User: How does this starting minibinder sit on its target, a bacterial BrnT family toxin?

Target: MTQLGWDEAKNLRNALKHSVNFLAMKDFDWHSVLESTDDRNNYGETRYTAIGYLKDRLHVCIYTERKGLRRIISLRKANARERRLYEEKTQKTRGKQKNRIDE

Starting design: QPITERDKNLVIIRLQAVEIAVSKNKENRKEFKRIKKEFKVKSESMSAFEIKDAFFKLVDVFYEELGISKSKQKELEEKVVKRDPSKRKYLEQ

Modelled complex:
């Protein structure tokens, strides 16, 4: 079970910018996530970008990992380009495999 | 000083209510965007409690500048919770 944490001031700033509370990450589907490294300056901290579902909507989460804890840095809905990237890399396996015969 | 889930959800409700208030006036949207940008910079030195408290004061001042009454503010917040009923409990005592 993944442990999540965050700074509440960052949570509020994120909510003011994106209208999303970090607590929503308790529902994040880590099993079907598309993840990459977001290491823009590489000054002793690696940031990860995770594109994945919160319920039925793709979101983009930026987090770091420290001492077995994922610290959430930002959270927002995915844009159209990010949705396309996710679908390309994962082939939307959930939908394609399930509905390939029915469609 | 810790903030509650109620505090965090009230911030979202009030943000969205102001966004409704300015939605049909381009100059008001520009002004609110400017105010939010300034607030973002100031908030970088604040605790979570200070951010909540300062944001609520900012919203009160902004409504006053727009001439939006307290009763209209409540109406706008009601529209927010109508769109997202899970937040209604945070508006009630």
């Amino acid at each position: 079970m993944t442990q999540l944490g965050w700074d509440e001031a960052k949570n509020l700033r994120n909510a003011l910018k994106h209208s999303v509370n970090f607590l929503a990450m308790k529902d994040f589907d880590w099993h079907s996530v598309l993840e990459s490294t977001d290491d823009r300056n590489n000054y002793g901290e690696t940031r990860y970008t995770a594109i994945g579902y919160l319920k039925d909507r793709l979101h983009v989460c930026i987090y770091t990992e420290r001492k077995g804890l994922r610290r959430i840095i930002s959270l927002r809905k995915a844009n159209a380009r990010e949705r396309r990237l996710y679908e390309e890399k994962t082939q939307k396996t959930r939908g394609k495999q399930k509905n390939r015969i029915d469609e | 000083q810790p903030i509650t889930e109620r505090d965090k959800n009230l911030v979202i409700i009030r943000l969205q209510a102001v966004e409704i208030a300015v939605s049909k006036n381009k100059e008001n949207r520009k002004e609110f965007k400017r105010i939010k940008k300034e607030f973002k910079v100031k908030s970088e030195s604040m605790s979570a409690f200070e951010i909540k408290d300062a944001f609520f004061k900012l919203v009160d001042v902004f409504y006053e500048e727009l001439g939006i009454s307290k009763s209209k503010q409540k109406e706008l917040e009601e529209k927010v919770v109508k769109r997202d009923p899970s937040k209604r409990k945070y508006l009630e005592q």

Expert: All structures and outcomes here are computed predictions, and none comes from an assay. The binder rests against a helical stretch of the target. Binder V11 and L15 in helix 1, F39 in helix 2 and F55 in helix 3 gather around target L16, while binder I12 meets target A15.

Target L12 touches binder I3, K8 and I51. That lysine also forms a salt bridge with target E8, which lies against binder A48, and binder I51 reaches target A9. Binder S43 contacts target R13, with a hydrogen bond involving the backbone.

User: What does K8V do in helix 1?

Expert: It gives a far better predicted binder and becomes the best design so far. Valine gives up the salt bridge with target E8, keeps target L12 and adds target N21. Elsewhere, binder E5 meets target L23, binder I12 meets target V20 and binder N9 hydrogen-bonds to target N21, though binder S43 loses its hydrogen bond. A compact nonpolar side chain may let helix 1 settle closer to the target's loop.

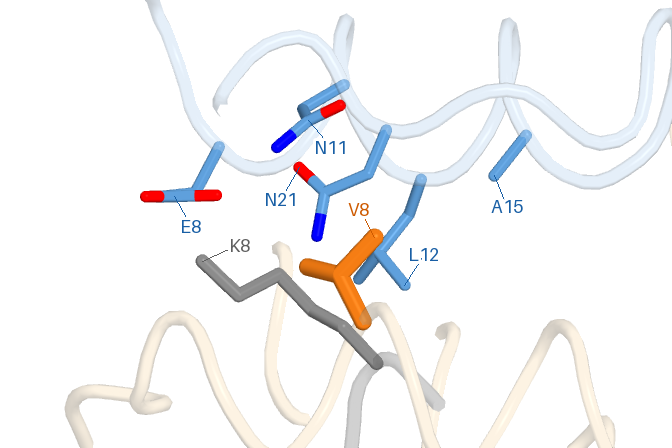
K8V beside target E8, N11, L12 and N21, with the old side chain gray, the new one orange and target residues blue. Throughout, dashed lines are the polar contacts of just the one model drawn; the discussion ignores those that don't recur across predictions.

User: With V8 kept, what about I51V in helix 3?

Expert: This variant is a poorer predicted binder, so I51 stays. Isoleucine lies against target A9 and L12, whereas valine only grazes target R13 and L16. Binder I3 and M46 gain contacts, but several around target V20, N21 and L23 disappear. Removing a little bulk seems to shift how the binder sits.

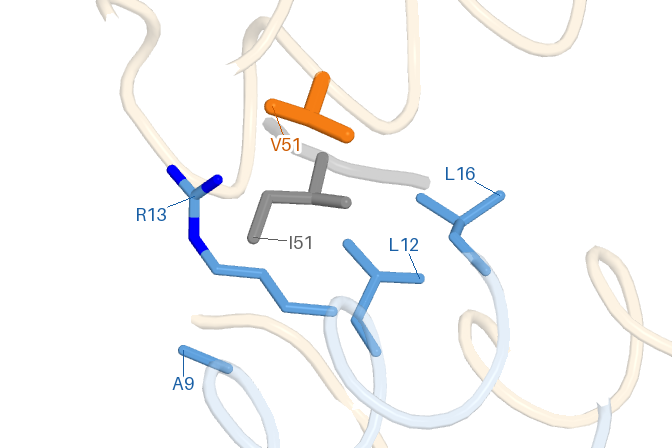
I51V with target A9, L12, R13 and L16.

User: And E44D in helix 2?

Expert: The result is a far poorer predicted binder, and E44 is retained. Glutamate only brushes target R13, and aspartate has no lasting target contact, while binder I51 picks up that arginine. The shorter acid may be unable to reach the positive charge, but such faint contacts do not explain the size of the drop.

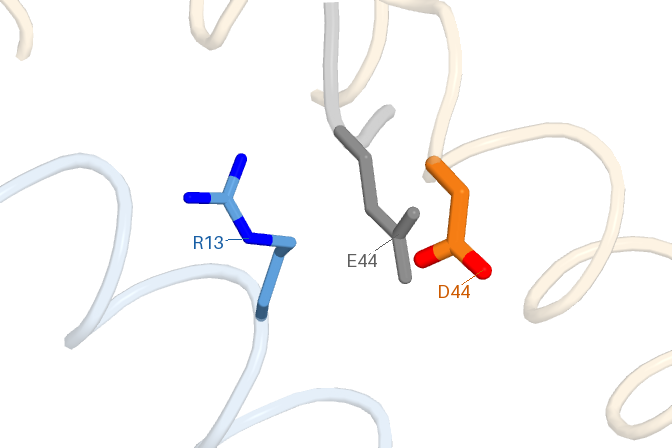
E44D near target R13.

User: How does L15K in helix 1 fare?

Expert: It makes a better predicted binder, so the best design so far is now K8V+L15K. Leucine simply rests on target L16. Lysine keeps that contact and hydrogen-bonds to the backbone of target L16 and to target S19. Binder Q16 also bonds to target S19, while binder N9 lets go of target N21. Lysine probably suits this spot because its carbon chain covers the leucine while its amine reaches polar groups where the target helix ends.

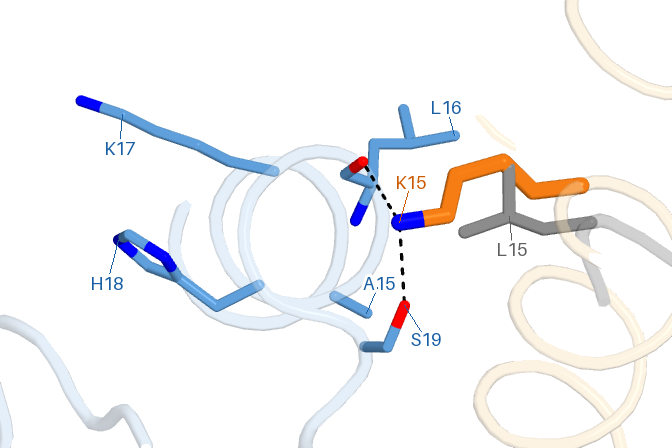
L15K with the target stretch from A15 to S19.

User: What happens with I51Y on that background?

Expert: It is a far poorer predicted binder and is set aside. Tyrosine keeps target L12 but trades target A9 for R13. Binder V11 comes off target L12, and binder S43 off target R13. The ring may be too bulky for the space isoleucine fills, displacing its neighbours.

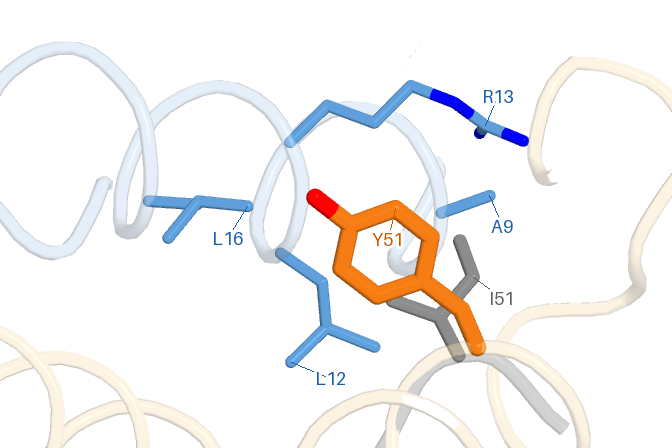
I51Y alongside target A9, L12, R13 and L16.

User: What about A48F, also in helix 3?

Expert: Phenylalanine here yields a far poorer predicted binder, so A48 remains. Alanine sits against target E8 and A9, while the ring lies on target A9 and R13. Binder N9 regains its bond to target N21, and binder Q16 loses its bond to target S19. Those distant shifts suggest that the binder moves to accommodate the ring.

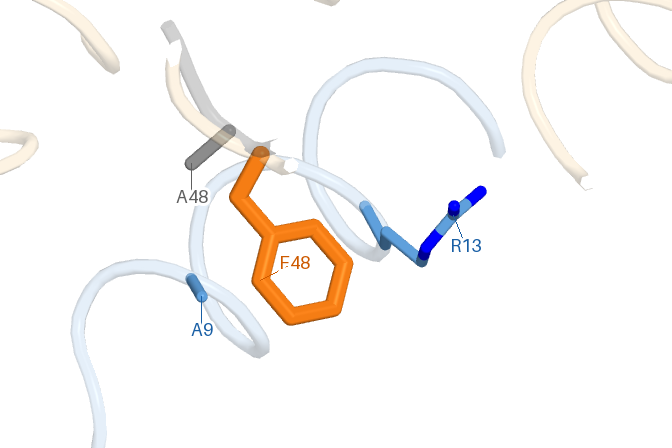
A48F with target A9 and R13, the old binder overlaid on the new pose.

User: How does I51E compare?

Expert: It is a poorer predicted binder than the best design so far and is not kept. Glutamate leaves target A9 and L12 for target R13 and L16, forming a salt bridge with the arginine. Some contacts appear elsewhere, but binder F39 loses target L16 and binder S43 loses target R13. The new charge pair apparently cannot make up for isoleucine's nonpolar fit.

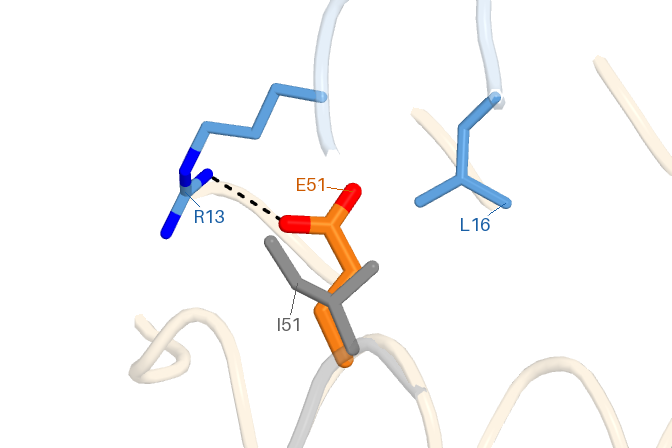
I51E with target R13 and L16, the old binder superimposed on the new pose.

User: What does V8N do?

Expert: This change produces a far poorer predicted binder, so V8 stays. Valine touches target N11, L12 and N21. Asparagine loses target N11, and binder Q16's hydrogen bond goes too. Since the side chains are similar in size, the likely cost is a polar amide tucked beside target L12 without a hydrogen bond to the target in return.

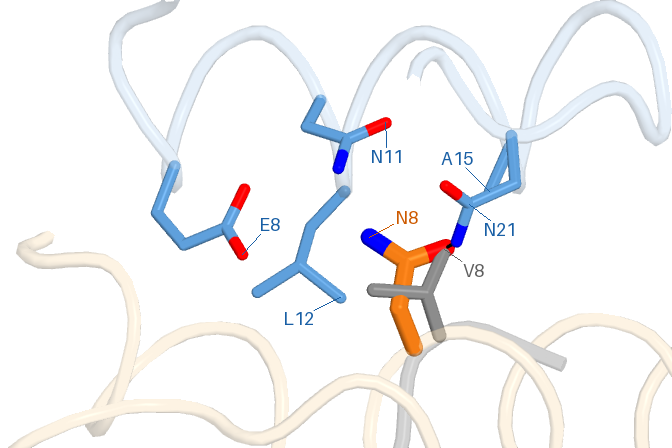
V8N among target E8, N11, L12, A15 and N21.

User: And S47T, in the loop before helix 3?

Expert: Predicted binding is about the same, and S47 is kept. Neither serine nor threonine holds a contact with the target. Binder Q16 loses its bond to target S19 here as well, which suggests that this loss alone does not account for the drops in other variants.

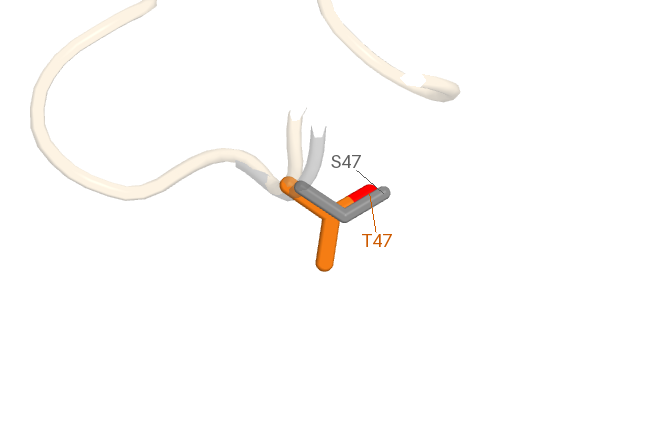
S47T, with no target residue near enough to draw.

User: What comes of A48I?

Expert: A far poorer predicted binder, which is not carried forward. Isoleucine touches target A9 and L12, where alanine touches target E8 and A9. Binder I51 loses target A9, binder S43 loses target R13 and binder Q16 loses its hydrogen bond. The branched side chain probably crowds a place where the helices approach closely.

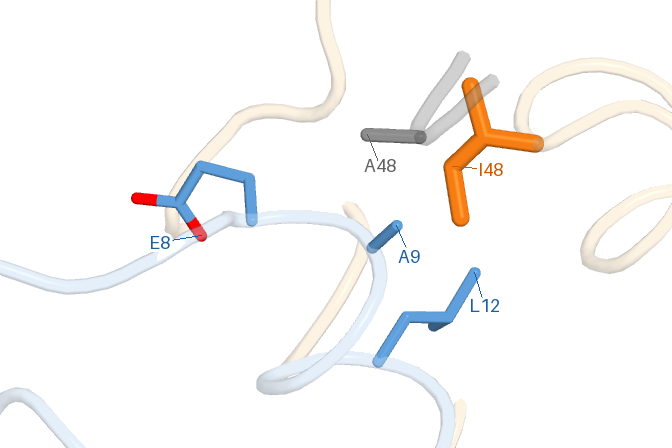
A48I beside target E8, A9 and L12.

User: And A48G?

Expert: This too is a far poorer predicted binder, leaving alanine in place. Glycine loses target E8 and only skims target A9 and L12, and binder Q16's bond is again absent. Alanine's methyl group seems to fill a small space that glycine leaves empty. Glycine's flexibility may also loosen helix 3.

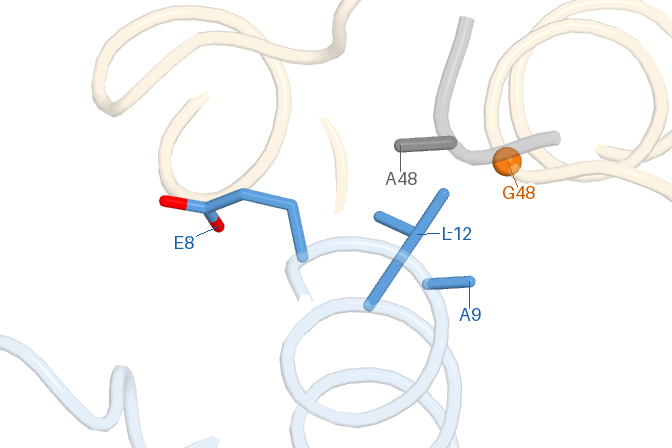
A48G with target E8, A9 and L12.

User: How about F55M, further along helix 3?

Expert: It is a comparable predicted binder, so F55 remains. Methionine keeps phenylalanine's contact with target L16 and extends to target L12 and R13. Binder K36 gains target L16, but binder V8 and V11 lose target L12, and binder Q16 touches target S19 without bonding to it. The gains and losses may roughly cancel.

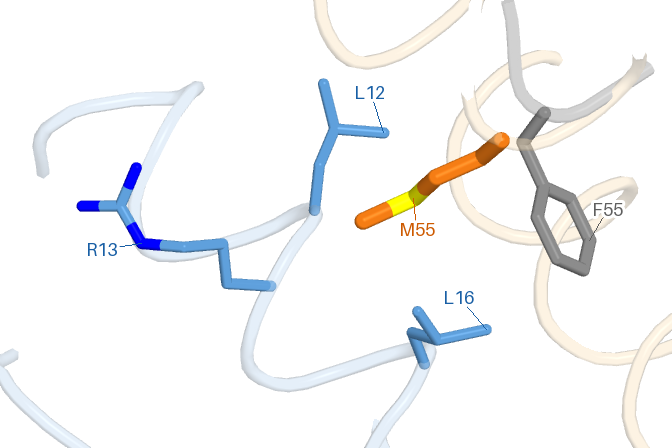
F55M near target L12, R13 and L16.

User: What is the effect of V8Y?

Expert: The variant is a poorer predicted binder, and valine stays. Tyrosine retains target N11, L12 and N21 and adds target L23, but binder V11 loses target L12. The ring may gain its reach at the expense of helix 1's close fit.

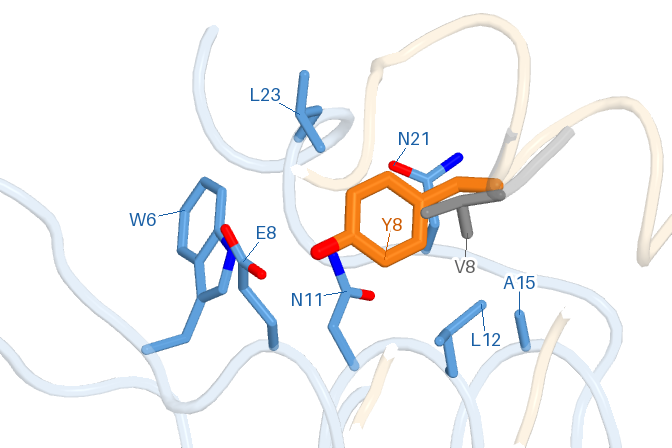
V8Y with target residues including N11, L12, N21 and L23.

User: What about S47F?

Expert: Predicted binding is essentially unchanged, and the change is not adopted. Like serine, phenylalanine finds no stable partner on the target, and the other contacts hold. This loop position appears to lie outside the interface.

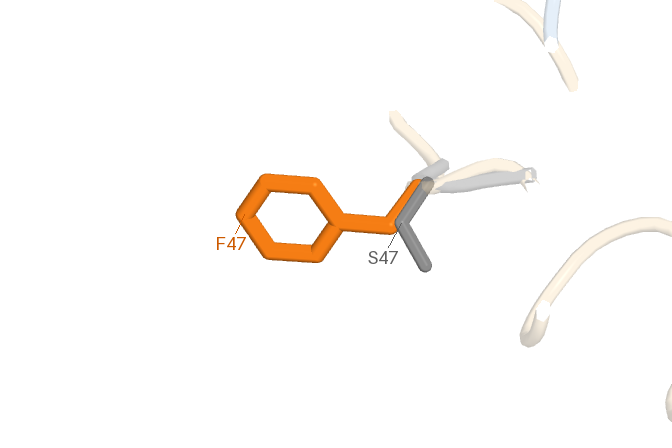
S47F, with no target residue within drawing distance.

User: How does I12N in helix 1 turn out?

Expert: It is a far poorer predicted binder, so I12 is retained. Isoleucine spans target A15, S19, V20 and N21. With asparagine, the binder cannot be placed reliably, so there are no new contacts to interpret. Losing a nonpolar anchor where the target's helix meets its loop is a plausible cause.

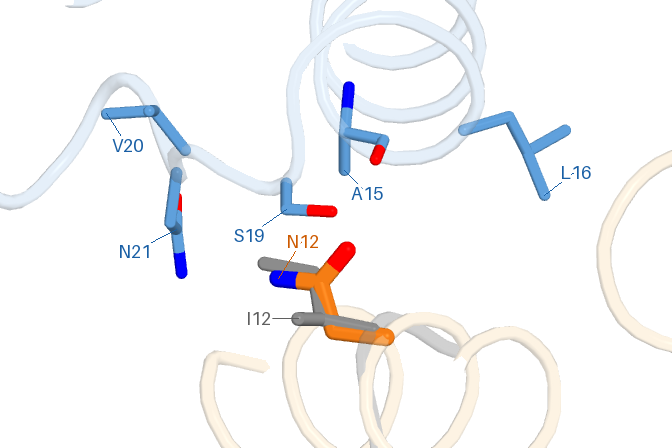
I12N with target A15, L16, S19, V20 and N21.

User: What does V8K, restoring the starting residue, do?

Expert: Lysine makes it a poorer predicted binder, and V8 is kept. The salt bridge with target E8 returns, target L12 stays in contact and a backbone hydrogen bond forms with target N21. However, the contact with target N11 goes, and binder A48 loses target A9. Snug packing again seems to matter more here than a charge pair.

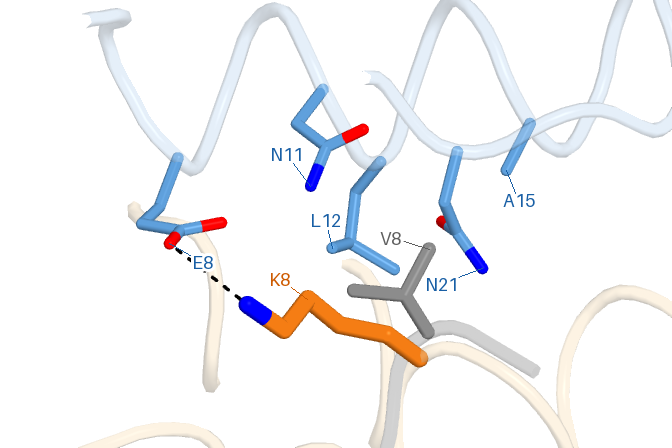
V8K beside target E8, N11, L12 and N21.

User: And I3A, in the loop before helix 1?

Expert: That gives a poorer predicted binder, so I3 stays. Isoleucine covers target E8 and L12, while alanine has no persistent contact, and binder A48 slips off target A9. The larger side chain probably helps secure this edge of the interface.

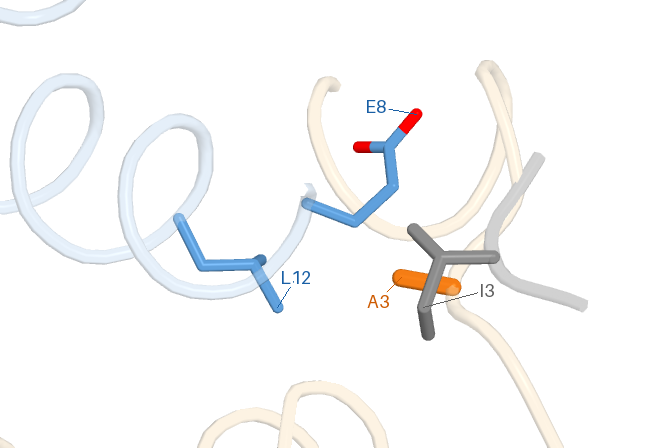
I3A near target E8 and L12.

User: Which design is best overall?

Expert: K8V+L15K is, with a confidently modelled interface. It is a far better predicted binder than the starting design.

Its sequence: QPITERDVNLVIIRKQAVEIAVSKNKENRKEFKRIKKEFKVKSESMSAFEIKDAFFKLVDVFYEELGISKSKQKELEEKVVKRDPSKRKYLEQ

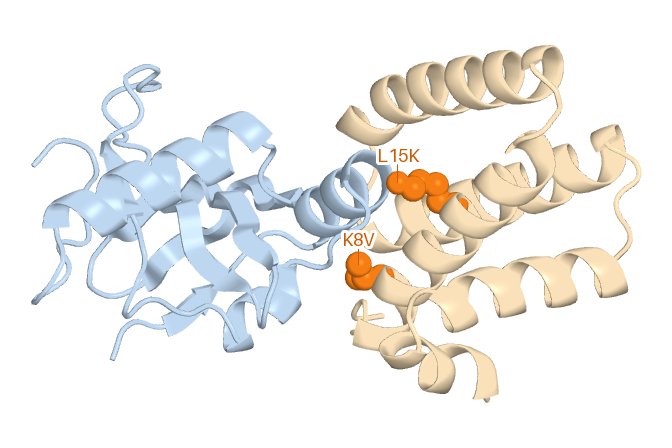
The whole complex, with the target pale blue, the binder pale orange and the side chains from K8V+L15K as orange spheres.

User: What does this target want from a binder?

Expert: The predictions favor closely fitted nonpolar side chains along the target face formed by A9, L12, A15 and L16. In binder helix 1, that means compact V8 against target N11, L12 and N21, and I12 between target A15 and the adjoining loop. In helix 3, position 48 favors alanine over both larger residues and glycine, and position 51 favors isoleucine. Binder I3 covers target E8 and L12, while binder V11, F39 and F55 surround target L16.

Polar groups are favored where they reach a partner without sacrificing packing. Binder K15 bonds to the end of the target helix, and binder E44, preferred over the shorter aspartate, forms a salt bridge with target R13 in the final model. Binder position 47 tolerates threonine or phenylalanine, and position 55 accepts methionine.

The predictions argue against asparagine at binder positions 8 and 12, aromatic rings at 8, 48 and 51, trimming I3 or I51, and trading the nonpolar fit at 8 or 51 for a salt bridge.